# Interface edits in a nanobody against a Collimonas LprI family protein

The target is a protein of the LprI lysozyme inhibitor family from Collimonas sp. Its modelled binding site is largely helical and mixes hydrophobic, polar and charged side chains. The binder is a 116-residue nanobody.

Target sequence: MFKVGVAVVIAVLFFHANSFADDGKSFTKQFYICEKKADAVTPEILDCVSQEFTKQDVRLNKAYRDLLSKLPQEKAEELRKVQRAWLGYVQAKCSFLYDGHELSGQEDRVAANYCSIQERAERATDLELLSNRF

Starting binder sequence: EVQLVESGGGLVQAGGSLRLFCAASGFTVSDNIIAWLRQAPGKRREWVALIDSIGLTAYADSVKDRFTISRDNAKNTVSLQMNSLKPEDTAIYFCARSVAVDYDLWGQGTQVTVSS

The two are predicted to dock like this:
């Protein structure tokens, strides 16, 4: 059994917490250090997610502006429409996870917040990869 | 001290319009994601609209095309223009600073009442 003791604590909140792939689902090294230090204490986990959200939001916004600057006007307008739709989708999806049950407590709150940083990290990677084609 | 203060609520007839304002102090609205939420009597608080740090906006389906969120960076305010109001828009409206799907700062709320 590969590190069941440590993996069990991480798996309570992050069953696949070792998503270190360069496919845009990876978070910063500081997030994983913060998460390990929090040791499944929910308020501390939420603080780690909040800090990571700021970093991934900055990354996403930079990727979006960089790609816009490389596109002709018509494609740039198409990208703006896509990004507005993406923002609305993520807001609805992640909020649904928070509102979904009578036991809405710390676990659902954590899952919803993970949804937000995961969606942003993935979108930032998508935009970064597209930007490299131009 | 960091705070949000709503204003502009009131009583309005169905089909009418109202503009809400959210004034921020202690932080800059253009560096943040600001949302409007509302809570009708007996209902859970629901998200209405947001504007992000780069000016992108999103709306709940129930208010899309009737409500417009905008930001005035010089006044450090966010506003919600509400047109074609319906009785089901009756609620306490809150502005909040968003972090992910949570809100770490709330205003006190402003009542909007739409009469038939």
């Amino acid at each position: 059994m590969f590190k069941v003791g440590v993996a069990v604590v991480i798996a309570v909140l992050f069953f696949h917490a070792n998503s270190f792939a360069d496919d845009g689902k990876s978070f910063t090294k500081q997030f994983y250090i913060c998460e390990k230090k929090a040791d499944a204490v929910t308020p501390e986990i939420l603080d780690c997610v909040s800090q990571e959200f700021t970093k991934q939001d900055v990354r996403l916004n930079k990727a979006y502006r960089d790609l816009l600057s490389k596109l002709p006007q018509e494609k740039a307008e198409e990208l703006r429409k896509v990004q507005r739709a993406w923002l609305g989708y993520v807001q609805a999806k992640c909020s649904f996870l928070y509102d979904g049950h009578e036991l809405s407590g710390q676990e659902d709150r954590v899952a919803a917040n993970y949804c937000s940083i995961q969606e942003r990290a993935e979108r930032a990677t998508d935009l970064e990869l597209l930007s490299n084609r131009f | 001290e960091v705070q949000l203060v709503e204003s502009g609520g009131g009583l309005v007839q169905a089909g009418g319009s109202l503009r809400l304002f959210c004034a921020a102090s202690g932080f800059t609205v253009s560096d943040n994601i600001i949302a409007w939420l509302r809570q009708a009597p007996g209902k859970r608080r629901e998200w209405v609209a947001l504007i992000d740090s780069i000016g992108l906006t999103a709306y709940a389906d129930s208010v899309k095309d009737r409500f417009t969120i905008s930001r005035d960076n010089a006044k450090n305010t966010v506003s919600l223009q509400m047109n074609s109001l319906k009785p089901e828009d009756t609620a306490i409206y809150f502005c909040a600073r968003s972090v992910a799907v949570d809100y770490d700062l709330w205003g006190q709320g402003t009542q909007v009442t739409v009469s038939s």

Numbering is sequential along each chain and follows no antibody scheme. All structures and changes in binding come from computation, not measurement. Each trial edits the template, meaning the best binder so far.

## CDR contacts around target Phe53 and Leu87

Trial 1 is Leu50Ala + Val99Ile. Binder Leu50, in CDR2, rests on target Leu87 and Gln91, while binder Val99, in CDR3, meets target Ser50. Prediction places the pair far below the template. No reliable binding pose emerges, so contacts cannot explain the loss.

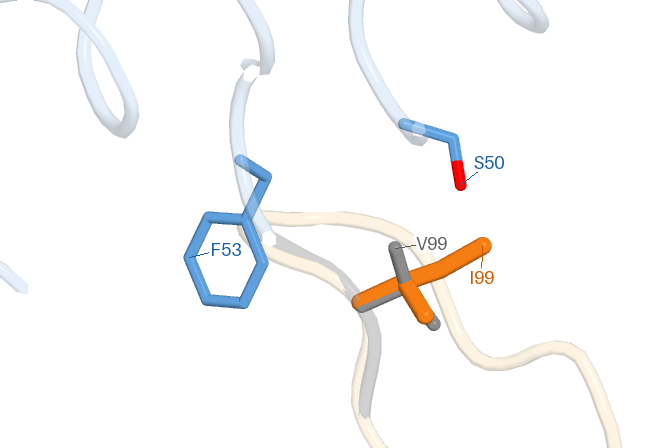
Val99Ile overlaid on the template pose near target Ser50 and Phe53, with the old side chain gray, the new orange and target residues blue. Here and below, any dashes link polar atoms that lie close in one sampled model; the text counts only contacts that most of the models share.

Trial 2, Leu50Phe + Ala100Arg, changes the same leucine and the CDR3 alanine lying against target Phe53 and Asn113. The pair is predicted to hinder binding severely. The complex cannot be modelled with confidence, perhaps because one or both larger side chains lack room.

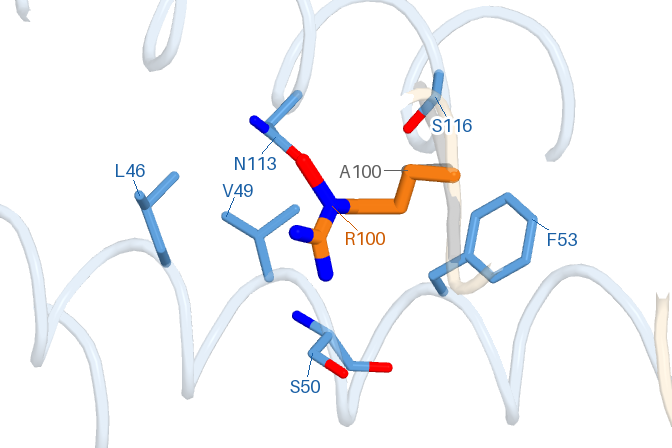
Ala100Arg with target Phe53, Asn113 and Ser116.

Trial 3, Ile33Tyr + Ala100Val, replaces a CDR1 and a CDR3 residue that both touch target Phe53. On this prediction, binding would be weaker. The tyrosine adds a hydrogen bond to target Asp57 and the valine reaches target Ser116, but binder Leu50 and Val101 lose their packing against target Gln91 and Asn113, respectively. The added bulk may shift the binder, offsetting gains here and in CDR2.

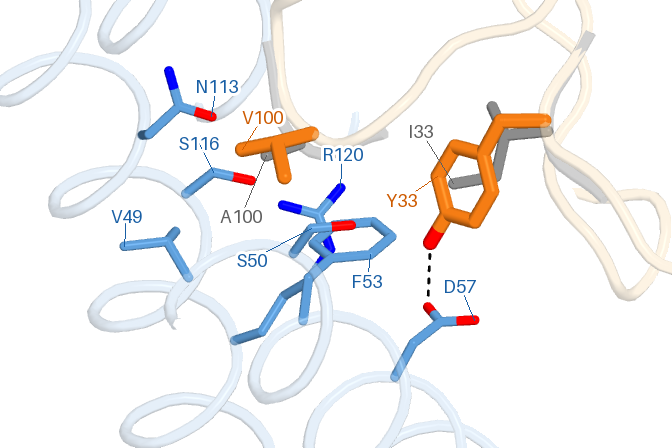
Ile33Tyr + Ala100Val with target Phe53, Asp57, Asn113 and Ser116.

Trial 4, Ile54Asn + Ala100Tyr, alters that alanine again, along with a CDR2 residue lying against target Asn61 and Tyr64. This binder is computed to bind far more weakly than the template. No dependable pose is found; lost hydrophobic contact and crowding are both plausible causes.

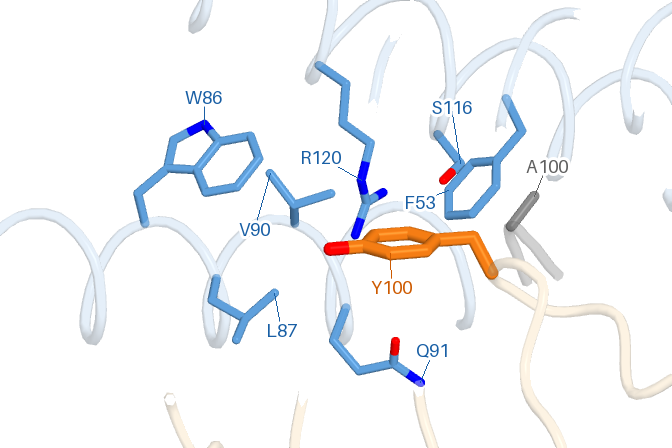
Ala100Tyr overlaid on the template pose near target Phe53, Trp86 and Leu87.

Trial 5 makes Val99Ile alone, at the contact with target Ser50. In silico, it should lower affinity sharply. The pose is uncertain and the cause unclear, but one extra methylene is evidently costly here and could suffice to explain trial 1.

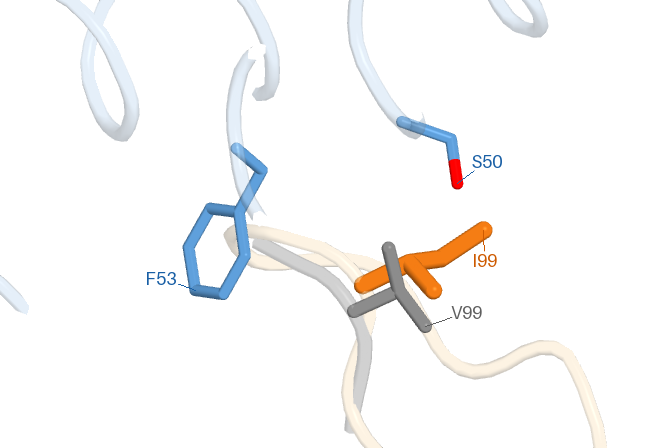
Val99Ile with target Ser50 and Phe53.

Trial 6, Asp52Glu, lengthens a CDR2 residue that only grazes target Leu87. Prediction ranks it far below the template, with no trustworthy pose. Since the charge is unchanged, side-chain length or geometry probably matters.

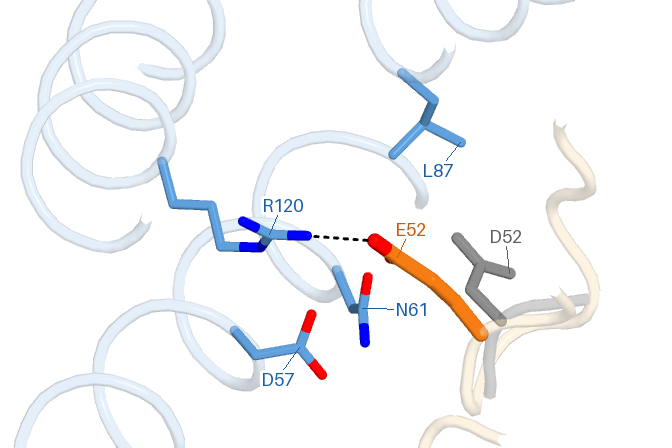
Asp52Glu with target Asp57, Asn61, Leu87 and Arg120.

Trial 7, Leu50Met + Ala100Asp, revisits the leucine on target Leu87 and the alanine on target Phe53. The pair is expected to hinder binding greatly. The pose is unresolved, although burying a carboxylate beside an aromatic ring could be costly.

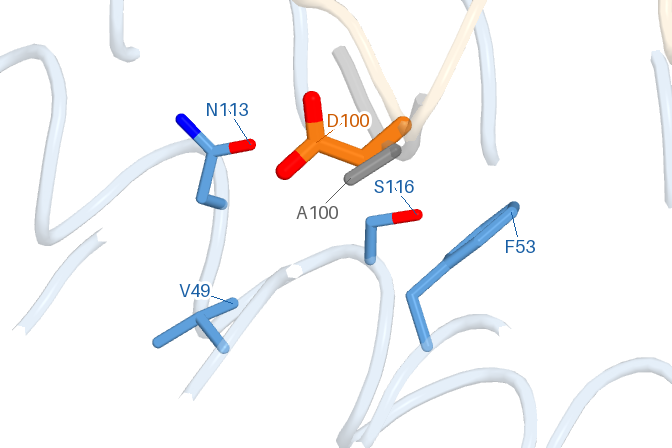
Ala100Asp overlaid on the template pose near target Phe53 and Asn113.

## CDR3 beside target Ala112 and Asn113

Trial 8, Val101Ala, trims a side chain touching target Cys94, Ala112 and Asn113. On this prediction, binding would be stronger, and the edit joins the template. The alanine gives up target Cys94, keeps the other contacts and forms a backbone hydrogen bond to target Asn113. Binder Ser53 also gains a hydrogen bond to target Asp57. A smaller side chain likely lets the loop settle closer to the helix.

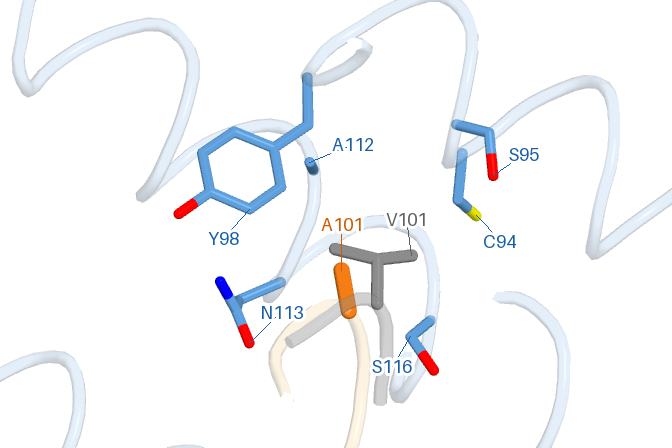
Val101Ala with target Cys94, Ala112 and Asn113.

## CDR2 and the helices bearing target Tyr64 and Arg84

Trial 9, Leu50Asn + Thr57Arg, replaces the leucine on target Leu87 and Gln91 and a threonine that brushes target Arg84 and Leu87. This binder is computed to bind far more weakly than the template. It adopts another pose, with the asparagine near target Asp57 and the arginine in a backbone hydrogen bond with target Thr54. Lost hydrophobic packing or repulsion from target Arg84 may disfavor the original arrangement.

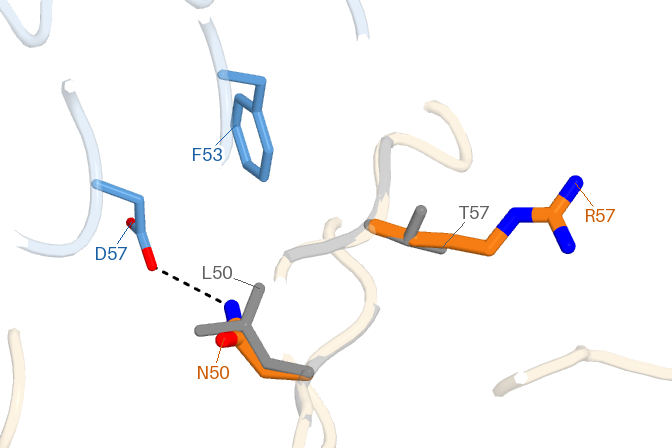
Leu50Asn + Thr57Arg near target Phe53 and Asp57, with the template overlaid on the new pose.

Trial 10, Leu50Asn + Ile54Phe, changes that leucine and the isoleucine now touching target Asn61, Tyr64 and Arg65. In silico, affinity should fall steeply. The binder again moves: the asparagine hydrogen-bonds to target Asp57, and the phenylalanine lies against target Gln91, Cys94, Ala112 and Ser116. Both displaced variants share Leu50Asn, which casts suspicion on it without isolating it.

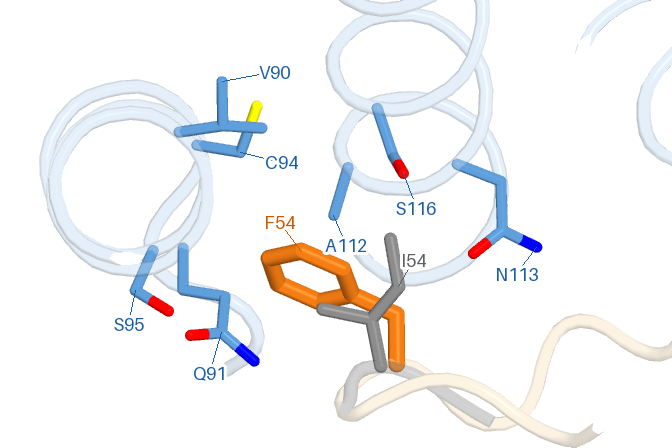
Ile54Phe near target Gln91, Cys94 and Ala112, with the template overlaid on the new pose.

Trial 11 is Leu56Glu + Thr57Tyr. The leucine contacts target Tyr64 and Gln83, while the threonine hardly reaches target Arg84. Prediction places the pair above the template, and both edits are kept. The glutamate hydrogen-bonds to target Tyr64 and forms a salt bridge with target Arg84, against which the new tyrosine also packs. An acid and an aromatic ring plausibly suit arginine's charged, flat end, though their shares of the gain are unknown.

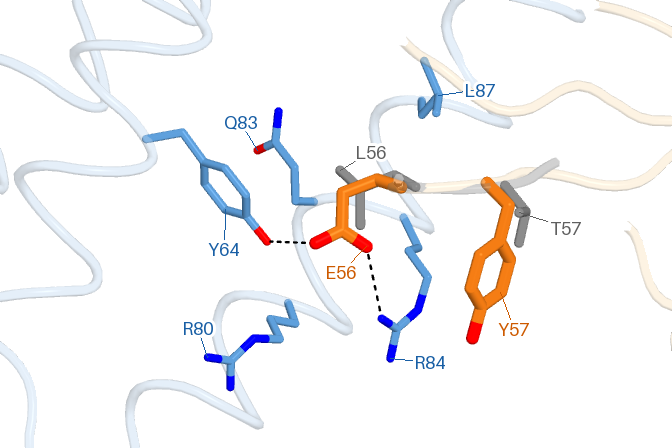
Leu56Glu + Thr57Tyr with target Tyr64, Gln83 and Arg84.

Trial 12, Tyr57Lys, removes the ring lying on target Arg84. The edit is predicted to hinder binding severely. Lysine makes only glancing contact with target Arg84 and Leu87, suggesting a penalty from lost packing, possibly compounded by like charges.

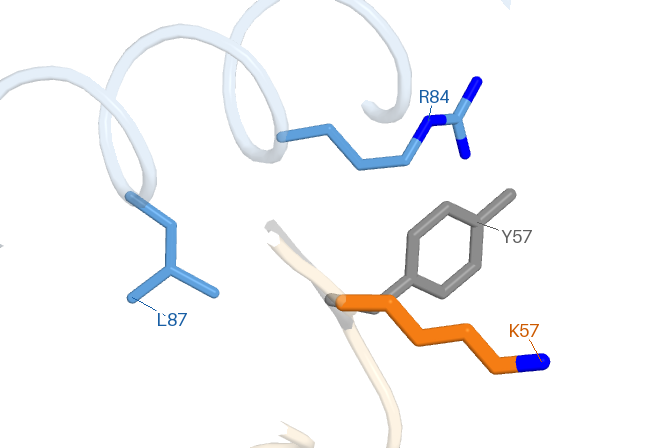
Tyr57Lys with target Arg84 and Leu87.

Trial 13 is Ser53Gly + Ile54Met. The serine hydrogen-bonds to target Asp57 and Asn61, and the isoleucine touches target Asn61, Tyr64 and Arg65. On this prediction, binding would be stronger, so both edits enter the template. Glycine loses those hydrogen bonds and methionine keeps the same partners, so the contacts do not explain the gain. Added flexibility may allow a better fit.

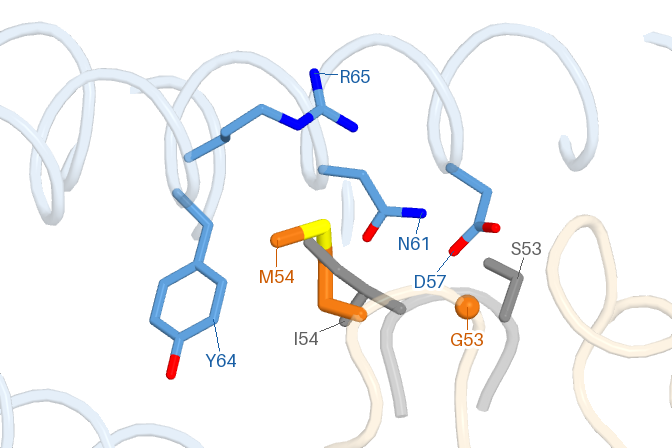
Ser53Gly + Ile54Met with target Asp57, Asn61, Tyr64 and Arg65.

Trial 14, Gly53Asp + Tyr57Glu, replaces the glycine skimming target Asn61 and the ring on target Arg84. This binder is computed to bind far more weakly than the template. No convincing pose results. Repulsion from target Asp57 or loss of the ring could be responsible.

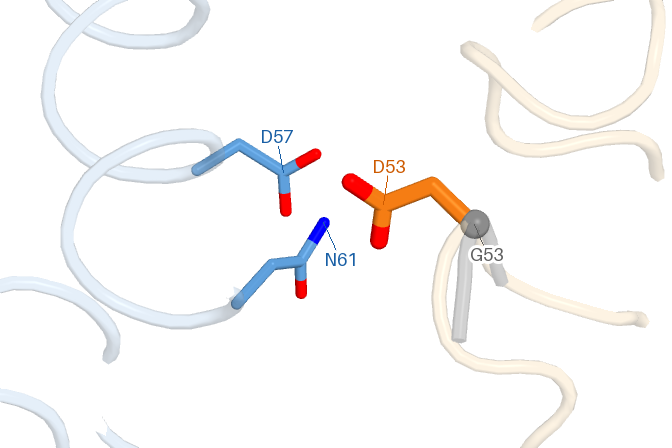
Gly53Asp overlaid on the template pose near target Asp57 and Asn61.

Trial 15, Asp52Glu + Tyr57Val, changes an aspartate now packed against target Leu87 and the same tyrosine. In silico, affinity should drop sharply. Both new side chains make only marginal contact, and binder Asp102 loses a hydrogen bond to target Tyr98. Trials 6 and 12 suggest that either edit could contribute.

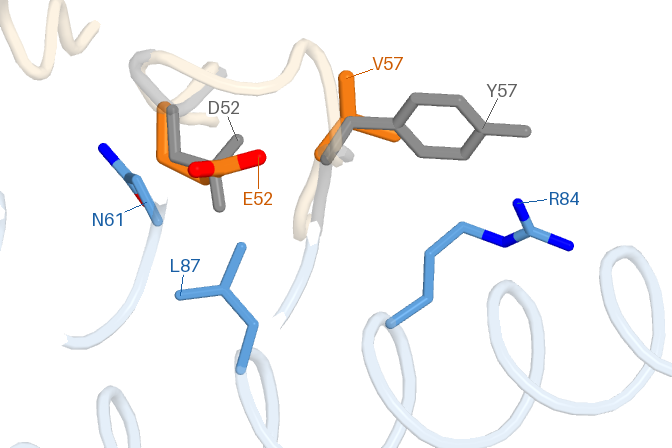
Asp52Glu + Tyr57Val with target Asn61, Arg84 and Leu87.

Trial 16, Leu50Glu, changes only the leucine against target Leu87 and Gln91. Prediction puts it far below the template, without a reliable pose. A charge is probably ill suited to this partly hydrophobic patch.

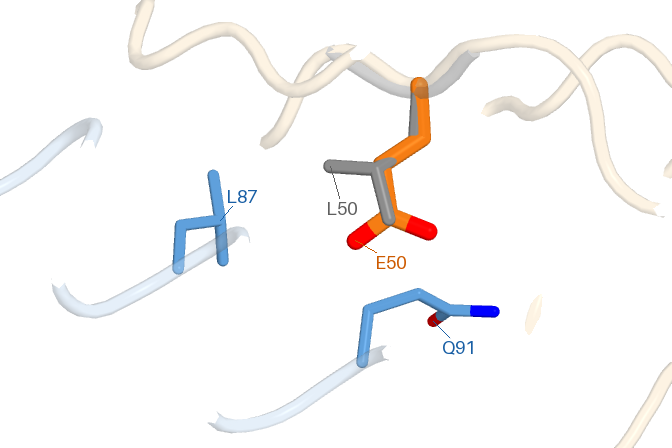
Leu50Glu overlaid on the template pose near target Leu87 and Gln91.

## Contacts around target Asn113, Arg109 and Arg84

Trial 17, Ala100Thr, replaces an alanine that touches target Phe53 and Asn113 and has a backbone hydrogen bond to target Ser116. The edit is expected to hinder binding. Threonine reaches target Val49 and hydrogen-bonds to target Asn113, but the backbone bond disappears. Binder Val99 and Ala101 also lose their contacts with target Ser50 and Asn113, respectively. As in trial 3, a branched side chain seems to displace its neighbors.

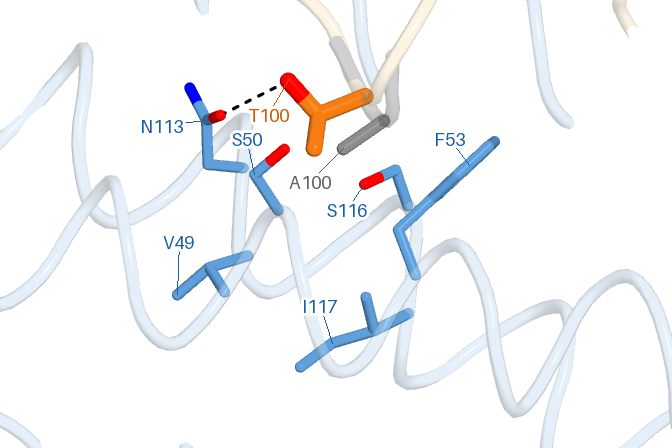
Ala100Thr with target Val49, Phe53, Asn113 and Ser116.

Trial 18 is Glu56Leu + Asp102Ile. The glutamate forms a salt bridge with target Arg84; the CDR3 aspartate forms one with target Arg109 and hydrogen-bonds to target Tyr98 and Asn113. On this prediction, binding would be far weaker. The pose is undetermined, but neither hydrophobic replacement can make those polar bonds, which likely explains the loss.

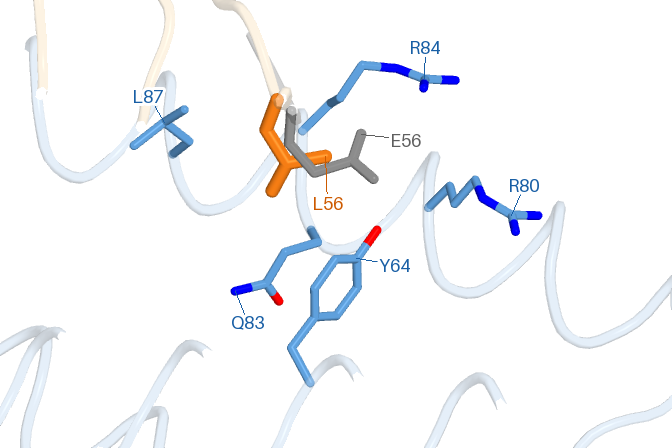
Glu56Leu with target Tyr64, Arg80 and Arg84.

## The whole interface

The best design comes from trial 13 and carries Ser53Gly + Ile54Met + Leu56Glu + Thr57Tyr + Val101Ala. It is predicted to bind far better than the starting nanobody, and its interface is modelled with confidence.

Final binder sequence: EVQLVESGGGLVQAGGSLRLFCAASGFTVSDNIIAWLRQAPGKRREWVALIDGMGEYAYADSVKDRFTISRDNAKNTVSLQMNSLKPEDTAIYFCARSVAADYDLWGQGTQVTVSS

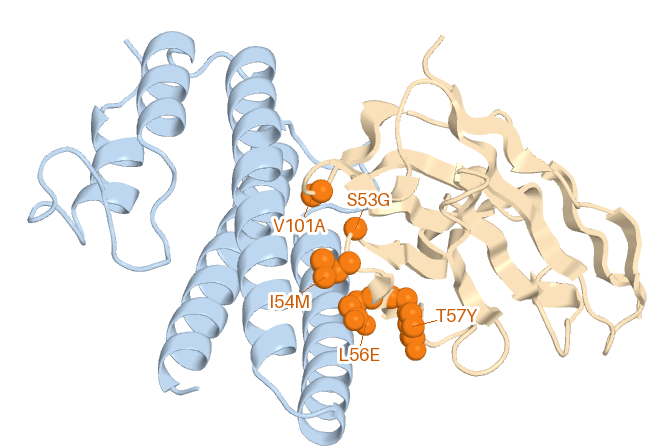
The final complex, with the target pale blue, the binder pale orange and side chains that differ from the start as orange spheres.

In the binder's CDR3, the predictions favor Val99 followed by small residues, Ala100 and Ala101, which allow backbone hydrogen bonds with target Ser116 and Asn113. They also favor acids facing the target's arginines: binder Asp102 at target Arg109, and binder Glu56, alongside aromatic Tyr57, at target Arg84.

Elsewhere in CDR2, the preferred binder keeps hydrophobic Leu50 and short Asp52 against target Leu87, and sets Gly53 and Met54, supported only as a pair, by target Asn61 and Tyr64. Binder Ile33 covers target Phe53. The binder's framework Arg44 and Trp47 meet target Asp99 and Gln91, though no trial tests them.

The predictions argue against lengthening binder residues 52 or 99, enlarging 100, placing an acid at 50 or removing the ring at 57. They also suggest that a new hydrogen bond is a poor trade when it costs neighboring residues their fit.